Substitutions in a minibinder against a Zhihengliuella SRPBCC family protein

The surface covered by the binder was a largely hydrophobic stretch of helix, strands and loops, with basic side chains along one edge. It belongs to an SRPBCC family protein from Zhihengliuella, shown here as what may be a single domain. All structures and binding effects described below came from prediction rather than measurement.

Target sequence: MSQINISRAVGINAGPDVIRPFLTDFRAWPEWAPLGHLDPALRREYHGAEAGVGAVYEWSGSRETGSGVMTITAITEDHVQIHLEFHEPFKGSSDHTFSLDPVPGRDGSNPKDVTEVTWTMVGFQSGLRGLVAKLFGKLEVRMAEAITQALLDLKYRVEGEEPVGEPDRVRAES

Starting binder sequence: SEEEALEELDRLVDKFFEAFERGEFGYLAKFIKKLMELKEKNKKNSLVSSVVSAVVNIIKFFLSR

Folding the sequences together gives this model.
């Protein structure tokens, strides 16, 4: 039985220690991930550790907006692992891994480190044929595009934290 | 039938992407409501139910605006 498995990477001009807090502190996620919910009834709750392993982010809103929970399940020098559960309107789950791989050999020519950040997502479906495979193929393309865009936004926020004008704005994409 | 339900799901997803590309940002709630109706209409079909649930969760987490 197969699942959706998406992996995309971006190079960020910062060391892993600068990047990791954006992944391990759920309060930072809205700055780069498309977690913006427009439901005025949306509630966000943060439980467990303030950041890092055992940090829990929970959201809830109307029945149509739904609810779910994210948990940081492991952190190593080069990985952050997150489990996502959807509770409403329908139950489901996915596992997310961020790999932080420094690019060696740039010692004297660039004052900033470079890290390759890879986001791998696994979950959601079996490998059925026909209409189901066609449908998930279309969704997989769009999910990969969204993951790439989120990684580019992460790169922007890490590299240019204080933009002139209206900080923390996320550009709308069509 | 199972095939008819999956074809309707495919059409709903296409309409969502068309509306999304036109910048119709209030479309998500209407789209989710239609998917919930499709799942209820086909609740005894475990394949349809599972596929609809996965589609909803993917769109809400990755593609919502």
């Amino acid at each position: 039985m197969s699942q959706i498995n998406i992996s995309r990477a971006v190079g960020i001009n910062a060391g892993p220690d600068v990047i990791r807090p954006f992944l391990t502190d759920f309060r930072a996620w809205p700055e780069w991930a498309p977690l913006g919910h427009l439901d005025p009834a949306l509630r966000r709750e943060y439980h467990g550790a303030e950041a890092g392993v055992g940090a829990v982010y929970e959201w809830s809103g109307s029945r149509e907006t739904g609810s779910g929970v994210m948990t940081i399940t492991a952190i190593t020098e080069d990985h952050v692992q997150i489990h996502l559960e959807f509770h409403e309107p329908f139950k489901g789950s996915s596992d997310h891994t961020f790999s932080l791989d420094p690019v060696p050999g740039r010692d004297g020519s660039n004052p900033k480190d470079v890290t390759e950040v890879t986001w791998t997502m696994v979950g959601f479906q079996s490998g059925l044929r026909g209409l189901v495979a066609k449908l998930f193929g279309k969704l997989e393309v769009r999910m990969a595009e969204a993951i790439t865009q989120a990684l580019l936004d992460l790169k922007y926020r890490v590299e240019g934290e204080e933009p002139v004008g209206e900080p923390d704005r996320v550009r709308a994409e069509s | 039938s199972e095939e008819e339900a999956l074809e309707e799901l495919d059409r709903l997803v296409d309409k969502f992407f068309e509306a999304f590309e036109r910048g119709e940002f209030g479309y998500l709630a209407k789209f989710i409501k239609k998917l919930m109706e499709l799942k209820e209409k086909n609740k005894k079909n475990s394949l349809v139910s599972s596929v609809v649930s996965a589609v909803v969760n993917i769109i809400k987490f990755f593609l919502s605006r």

The binder had 65 residues and three helices. Helix 1 ran along target L131, V132, L135 and L139, and its D10, D14 and E21 formed salt bridges with target K138 and R142. Helix 2 reached target F90, while helix 3 lay against target F86, F90, F124, F136 and M143. Each mutant was made from, and compared with, the best design so far.

Mutant 1. D10F was disfavored by the calculation. Binder D10, in helix 1, had formed a salt bridge with target K138, and with phenylalanine there the complex could not be modelled reliably. An aromatic ring cannot replace that charge pairing, which probably accounted for the loss.

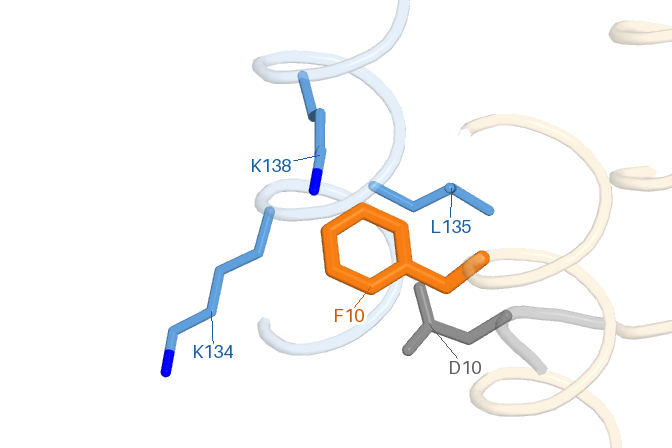
D10F is shown near target K134, L135 and K138, with the old side chain gray, the new one orange and target residues blue. Each close-up shows one of several predicted models, with close polar atoms joined by dashes; the text follows the consensus of the predictions, so the two can differ.

Mutant 2. N57L left predicted affinity about the same, and was not kept. In helix 3, the asparagine had touched target F86 and F124 and hydrogen-bonded to the F90 backbone. Leucine, which cannot make that bond, met target T65 in a shifted pose. Binder F61 gained target A146 while V56, I58 and K60 lost contacts, suggesting an exchange of comparable arrangements.

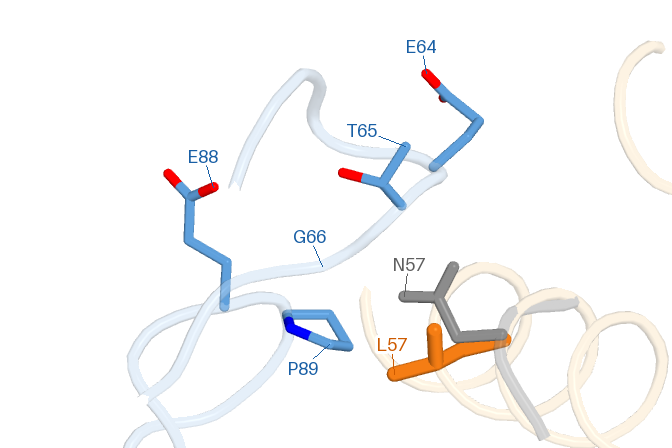
N57L is shown near target E64, T65 and P89, with the old binder laid onto the new pose.

Mutant 3. S53E scored above the starting design and was carried forward. Both side chains at this helix 3 position touched target F90. Elsewhere, binder N57 gained a hydrogen bond to the target K91 backbone and I58 reached target I4 and L139, although K60 and F61 gave up some contacts. Glutamate may have suited the positive charge of nearby K91, but no salt bridge was seen.

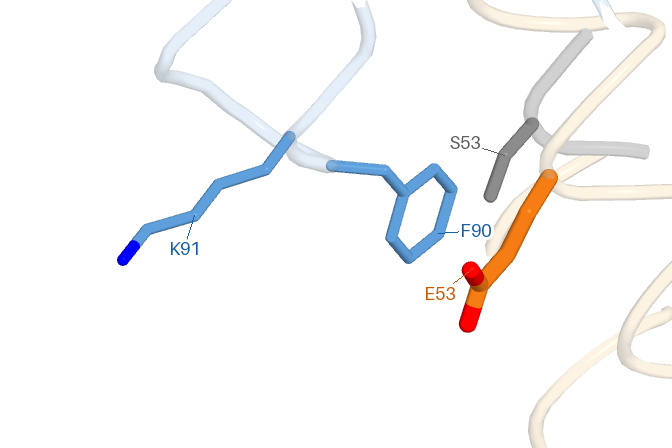
S53E is shown beside target F90 and K91.

Mutant 4. With L6V, predicted affinity increased, and this became the best design so far. Valine in helix 1 kept leucine's contacts with target L131 and V132, and binder E3 now touched L131 too. The shorter side chain may have let this end of the helix settle against the target.

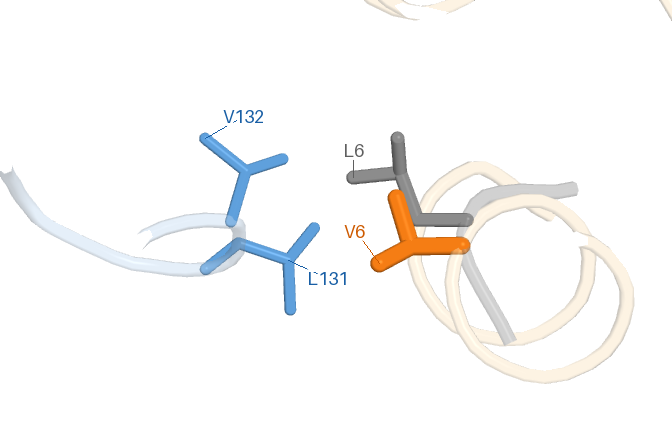
L6V is shown against target L131 and V132.

Mutant 5. The predicted effect of E53Q was strongly negative. The glutamate had rested against target F90, whereas the glutamine mutant had no dependable binding arrangement. Because the two side chains are nearly the same size, the result pointed to charge, rather than length, as glutamate's advantage over the original serine.

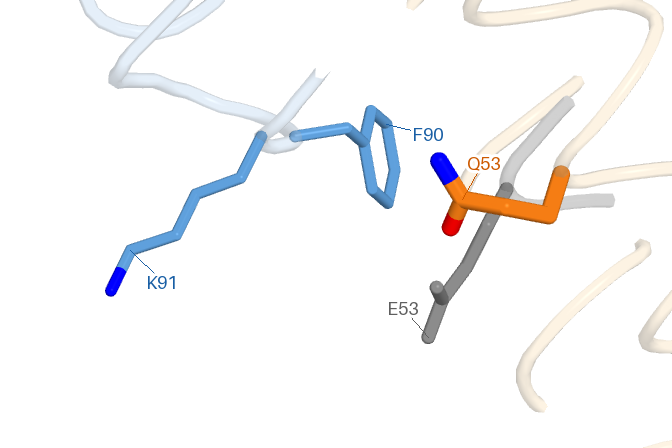
E53Q is shown beside target F90 and K91.

Mutant 6. E3L scored far below the best design so far. Near the start of helix 1, glutamate had touched target L131, but leucine found no lasting partner, and binder N57 lost target F86. Those changes hardly explained so large a drop, though acidic residues often stabilize the first turn of a helix.

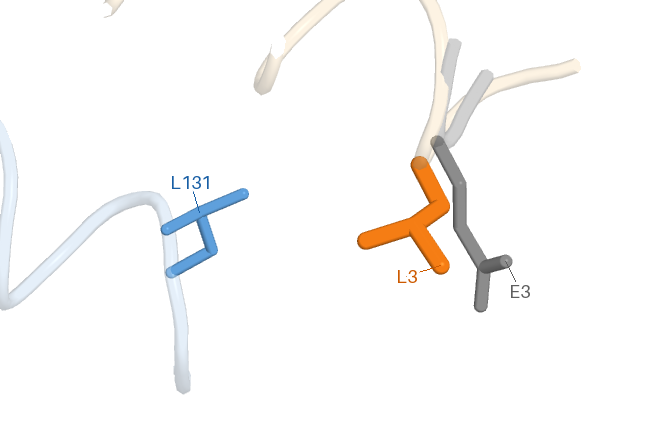
E3L is shown near target L131.

Mutant 7. F61Y sharply decreased predicted affinity. By this stage, binder F61 in helix 3 sat among target M121, F124, M143 and I147, having changed neighbors since the start. With tyrosine, its placement became uncertain along with the rest of the binder. This nonpolar pocket probably had neither room nor a partner for the hydroxyl.

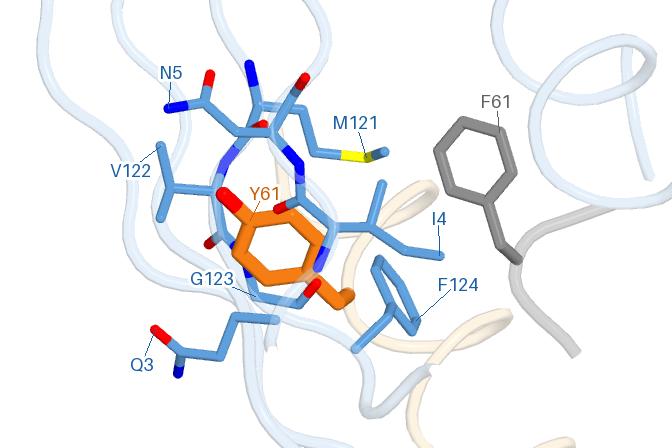
F61Y, laid onto the earlier design's pose, is shown near target I4, M121 and F124.

Mutant 8. F17A/A54L/R65M was strongly disfavored by the calculation. In helix 1, alanine at 17 kept target R142 but lost L139. In helix 3, leucine at 54 kept target F136 and traded Q125 for I4 and F124. At the binder's tail, methionine exchanged a backbone hydrogen bond to target H37 for one to R44, and touched W29, A33 and M70. The salt bridge from binder E21 to target R142 also disappeared. No single substitution could be blamed.

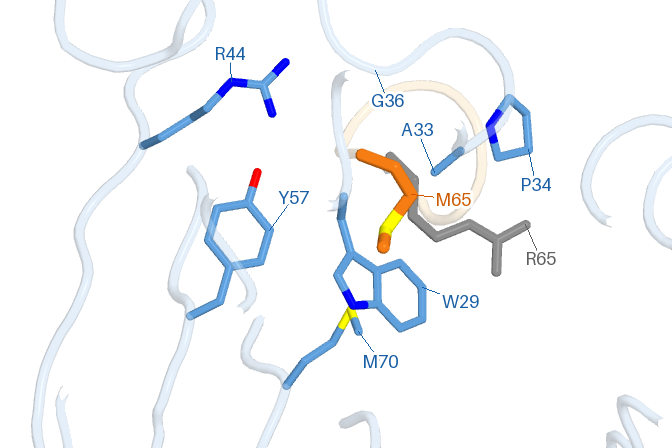
R65M is shown near target W29, A33, R44 and M70.

Mutant 9. D10N/M36L/F62A also scored far below the best design so far, and yielded no trustworthy model of the complex. Binder D10 had paired with target K138, M36 in helix 2 had covered P89 and F90, and F62 in helix 3 had lain against R142, M143 and A146. Removing a charge, reshaping a hydrophobic contact and deleting a ring could each have contributed.

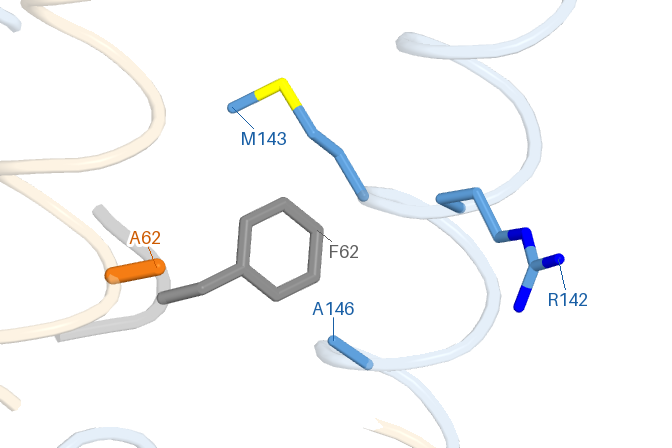
F62A, laid onto the earlier design's pose, is shown near target R142, M143 and A146.

Mutant 10. For F25Y/L28M/A54L, the predicted effect was large and negative. In helix 2, tyrosine at 25 kept target L38 but lost D39 and P40, and methionine at 28 lost leucine's faint contact with L38. Leucine at 54 met target F124, S126 and F136, while neighboring binder V55 lost F136 and L139. A54L had now appeared in two much poorer mutants, hinting at crowding, but it was never tested alone.

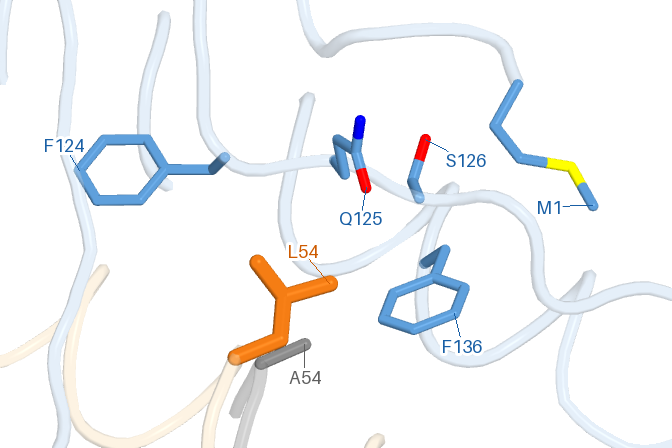
A54L is shown among target F124, Q125, S126 and F136.

Mutant 11. F25N made no clear difference to predicted affinity and was not adopted. The ring had covered target L38, D39 and P40, whereas asparagine made no persistent contact. Binder L28 picked up target T65, and binder K33 lost target E64. This patch of helix 2 apparently contributed little, or its loss was offset.

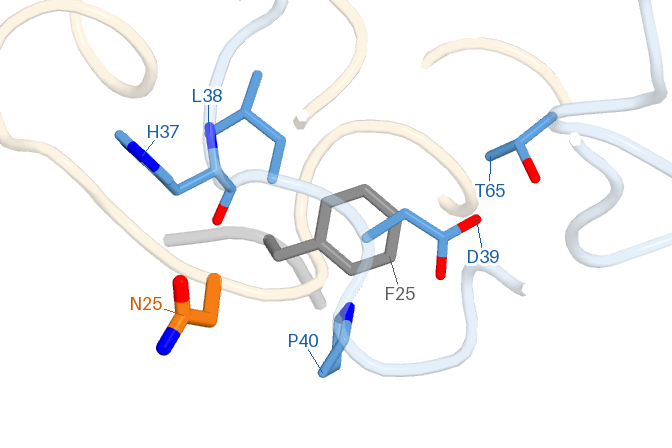
F25N is shown near target L38, D39 and P40.

Mutant 12. E21Y scored level with the best design so far, which stayed in place. The helix 1 salt bridge to target R142 gave way to tyrosine lying against the same arginine. Aromatic rings can interact favorably with arginine, so one interaction may have stood in for the other.

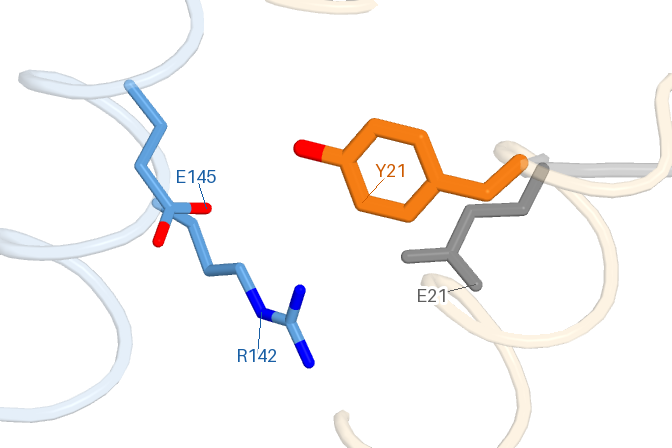
E21Y is shown near target R142 and E145.

Mutant 13. Predicted affinity decreased steeply with F61L. The contacts of phenylalanine with target M121, F124, M143 and I147 gave way to a model too uncertain to interpret. Leucine is hydrophobic but smaller and not flat. Together with F61Y, this suggested that the pocket needed both the shape and the nonpolar character of phenylalanine.

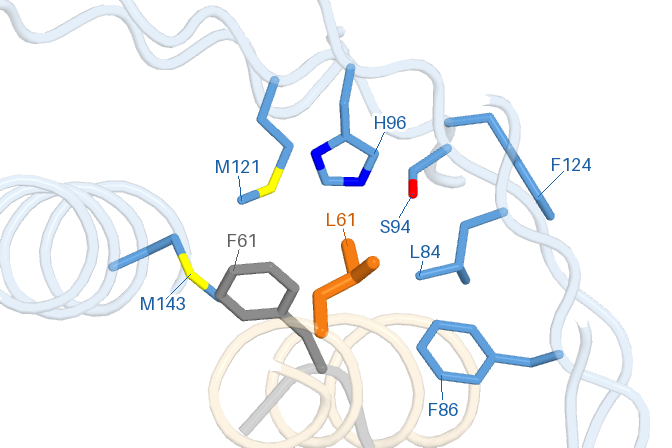
F61L is shown among target F86, M121, F124 and M143.

Mutant 14. The calculation strongly disfavored L63E. Late in helix 3, leucine had only grazed target G36 and T65, yet the glutamate mutant could not be placed with confidence. Such light contacts did not explain the result. The new charge might have disturbed the binder's own core or been repelled by target D39.

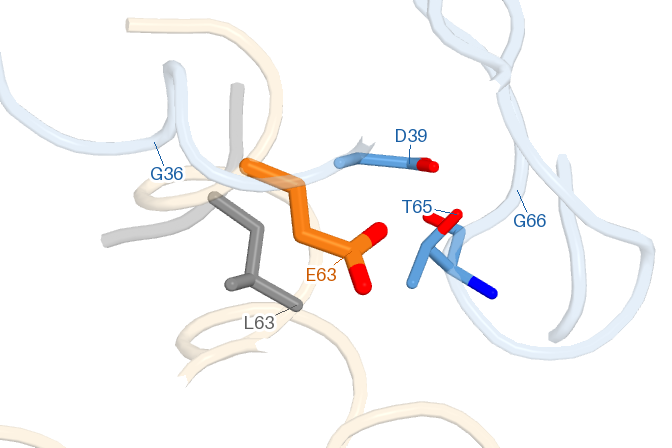
L63E, laid onto the earlier design's pose, is shown near target G36, D39 and T65.

Mutant 15. I58M had a strongly negative predicted effect, leaving the binding geometry unresolved. Isoleucine in helix 3 had fitted among target I4, F124, F136, L139 and M143. Methionine is also nonpolar, but its longer, flexible chain probably filled this space less well than the compact, branched one.

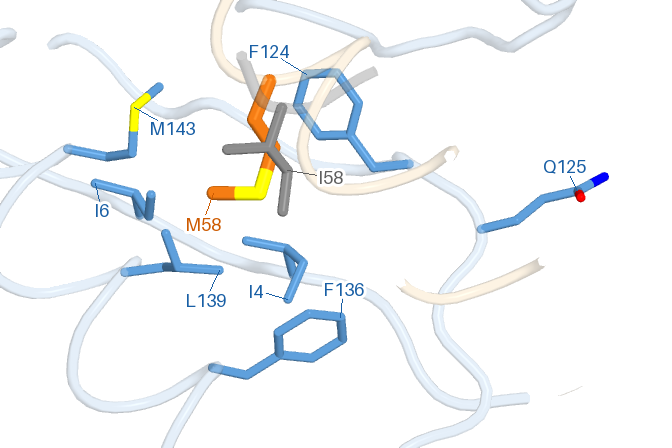
I58M is shown among target I4, F124, F136, L139 and M143.

Mutant 16. E3D scored below the best design so far. Aspartate still touched target L131, but binder K33 lost target E64 and binder V55 lost target L139. Keeping the charge cost less than introducing leucine had, so both acidity and length may have mattered, although the contacts gave no clear mechanism.

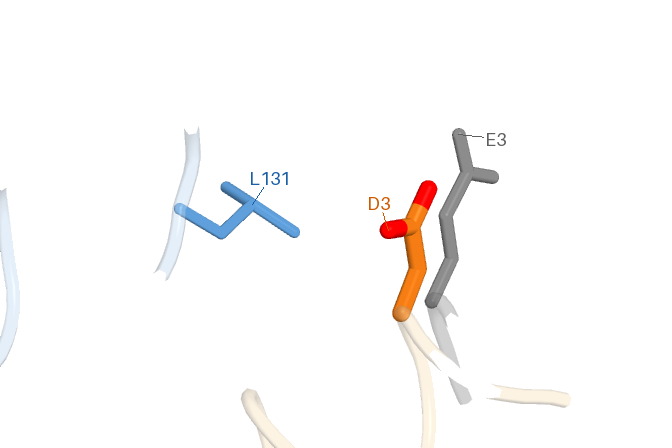
E3D is shown near target L131.

Mutant 17. V6L/K39Y/S64M was favored by the calculation and became the best design so far. Position 6 returned to leucine, still against target L131 and V132, and binder E3 lost L131. Tyrosine at 39, in helix 2, touched target F90 as lysine had. At the end of helix 3, serine had met only target W59, whereas methionine reached H37, W59, L84 and F86. The backbones of binder M64 and R65 also gained hydrogen bonds to the target G36 backbone. Filling this largely hydrophobic site was a plausible source of the gain, but the substitutions were not separated.

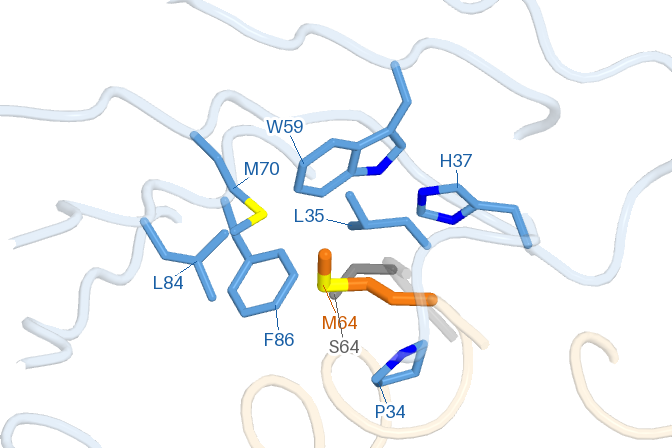
S64M is shown among target H37, W59, L84 and F86.

Mutant 18. A29F decreased predicted affinity. Alanine in helix 2 had only brushed target E64 and T65, while phenylalanine reached L38, D39 and E64. Binder N57 gained target F86 and F90, but L28 lost target L38, M36 lost F90, and K60 lost its hydrogen bond to the F90 backbone. The ring seemed to displace established contacts while meeting a partly acidic surface that suited it poorly.

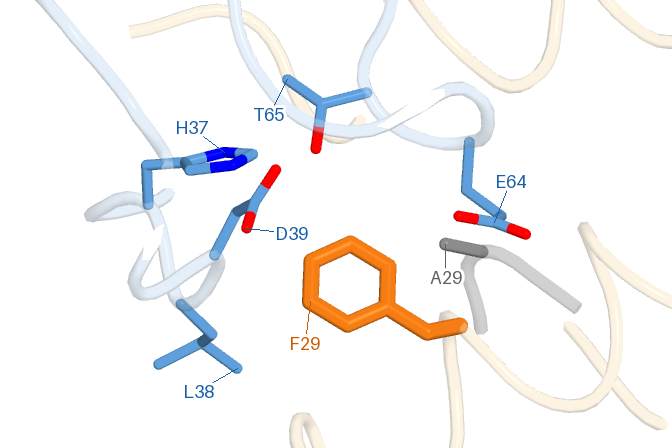
A29F is shown near target L38, D39 and E64.

Mutant 19. The predicted effect of K60A was neutral, and lysine was retained. In helix 3, it had touched target F86, E88 and P89 and hydrogen-bonded to the E88 and F90 backbones. Alanine kept only F86, while binder F20 and F25 gained target L38 and D39, respectively. Those hydrogen bonds were apparently dispensable, perhaps because lysine must shed water to form them.

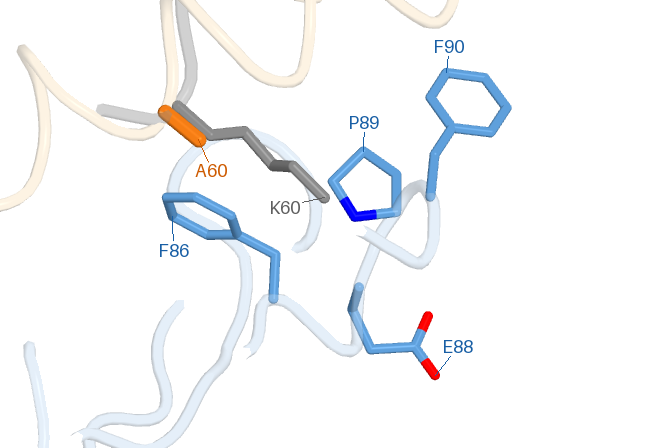
K60A is shown near target F86, E88, P89 and F90.

The best design overall was mutant 17, which differed from the start by K39Y/S53E/S64M. It scored far above the starting design, with a confidently predicted interface.

Final binder sequence: SEEEALEELDRLVDKFFEAFERGEFGYLAKFIKKLMELYEKNKKNSLVSSVVEAVVNIIKFFLMR

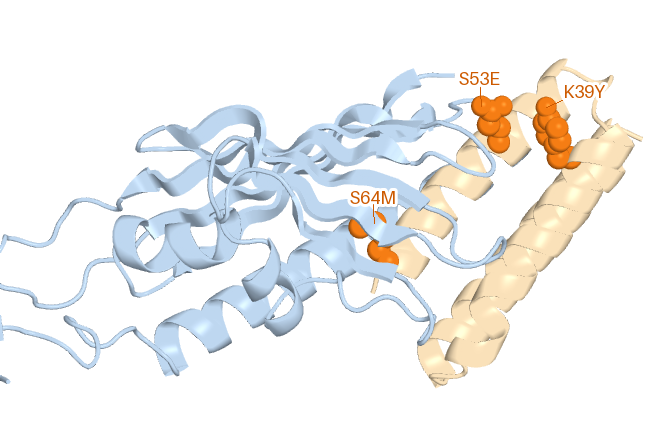
The final complex is shown with the target pale blue, the binder pale orange and side chains that differ from the start as orange spheres.

For this target, the predictions favored a closely fitted hydrophobic face on binder helix 3: isoleucine at 58 against target F124, F136, L139 and M143, and phenylalanine at 61 against M121, F124 and M143. They favored glutamate at 53 beside target F90 and K91, aspartate at 10 opposite K138, and glutamate at 3. Methionine at 64, reaching target W59, L84 and F86, and tyrosine at 39, against F90, were favored as part of a combination. Leucine or valine at 6 covered target L131 and V132, and positions 21, 25, 57 and 60 tolerated the alternatives tried. The predictions argued against reshaping 58 or 61, neutralizing 53, placing a ring at 10 or 29, adding an acid at 63 and, less certainly, enlarging 54.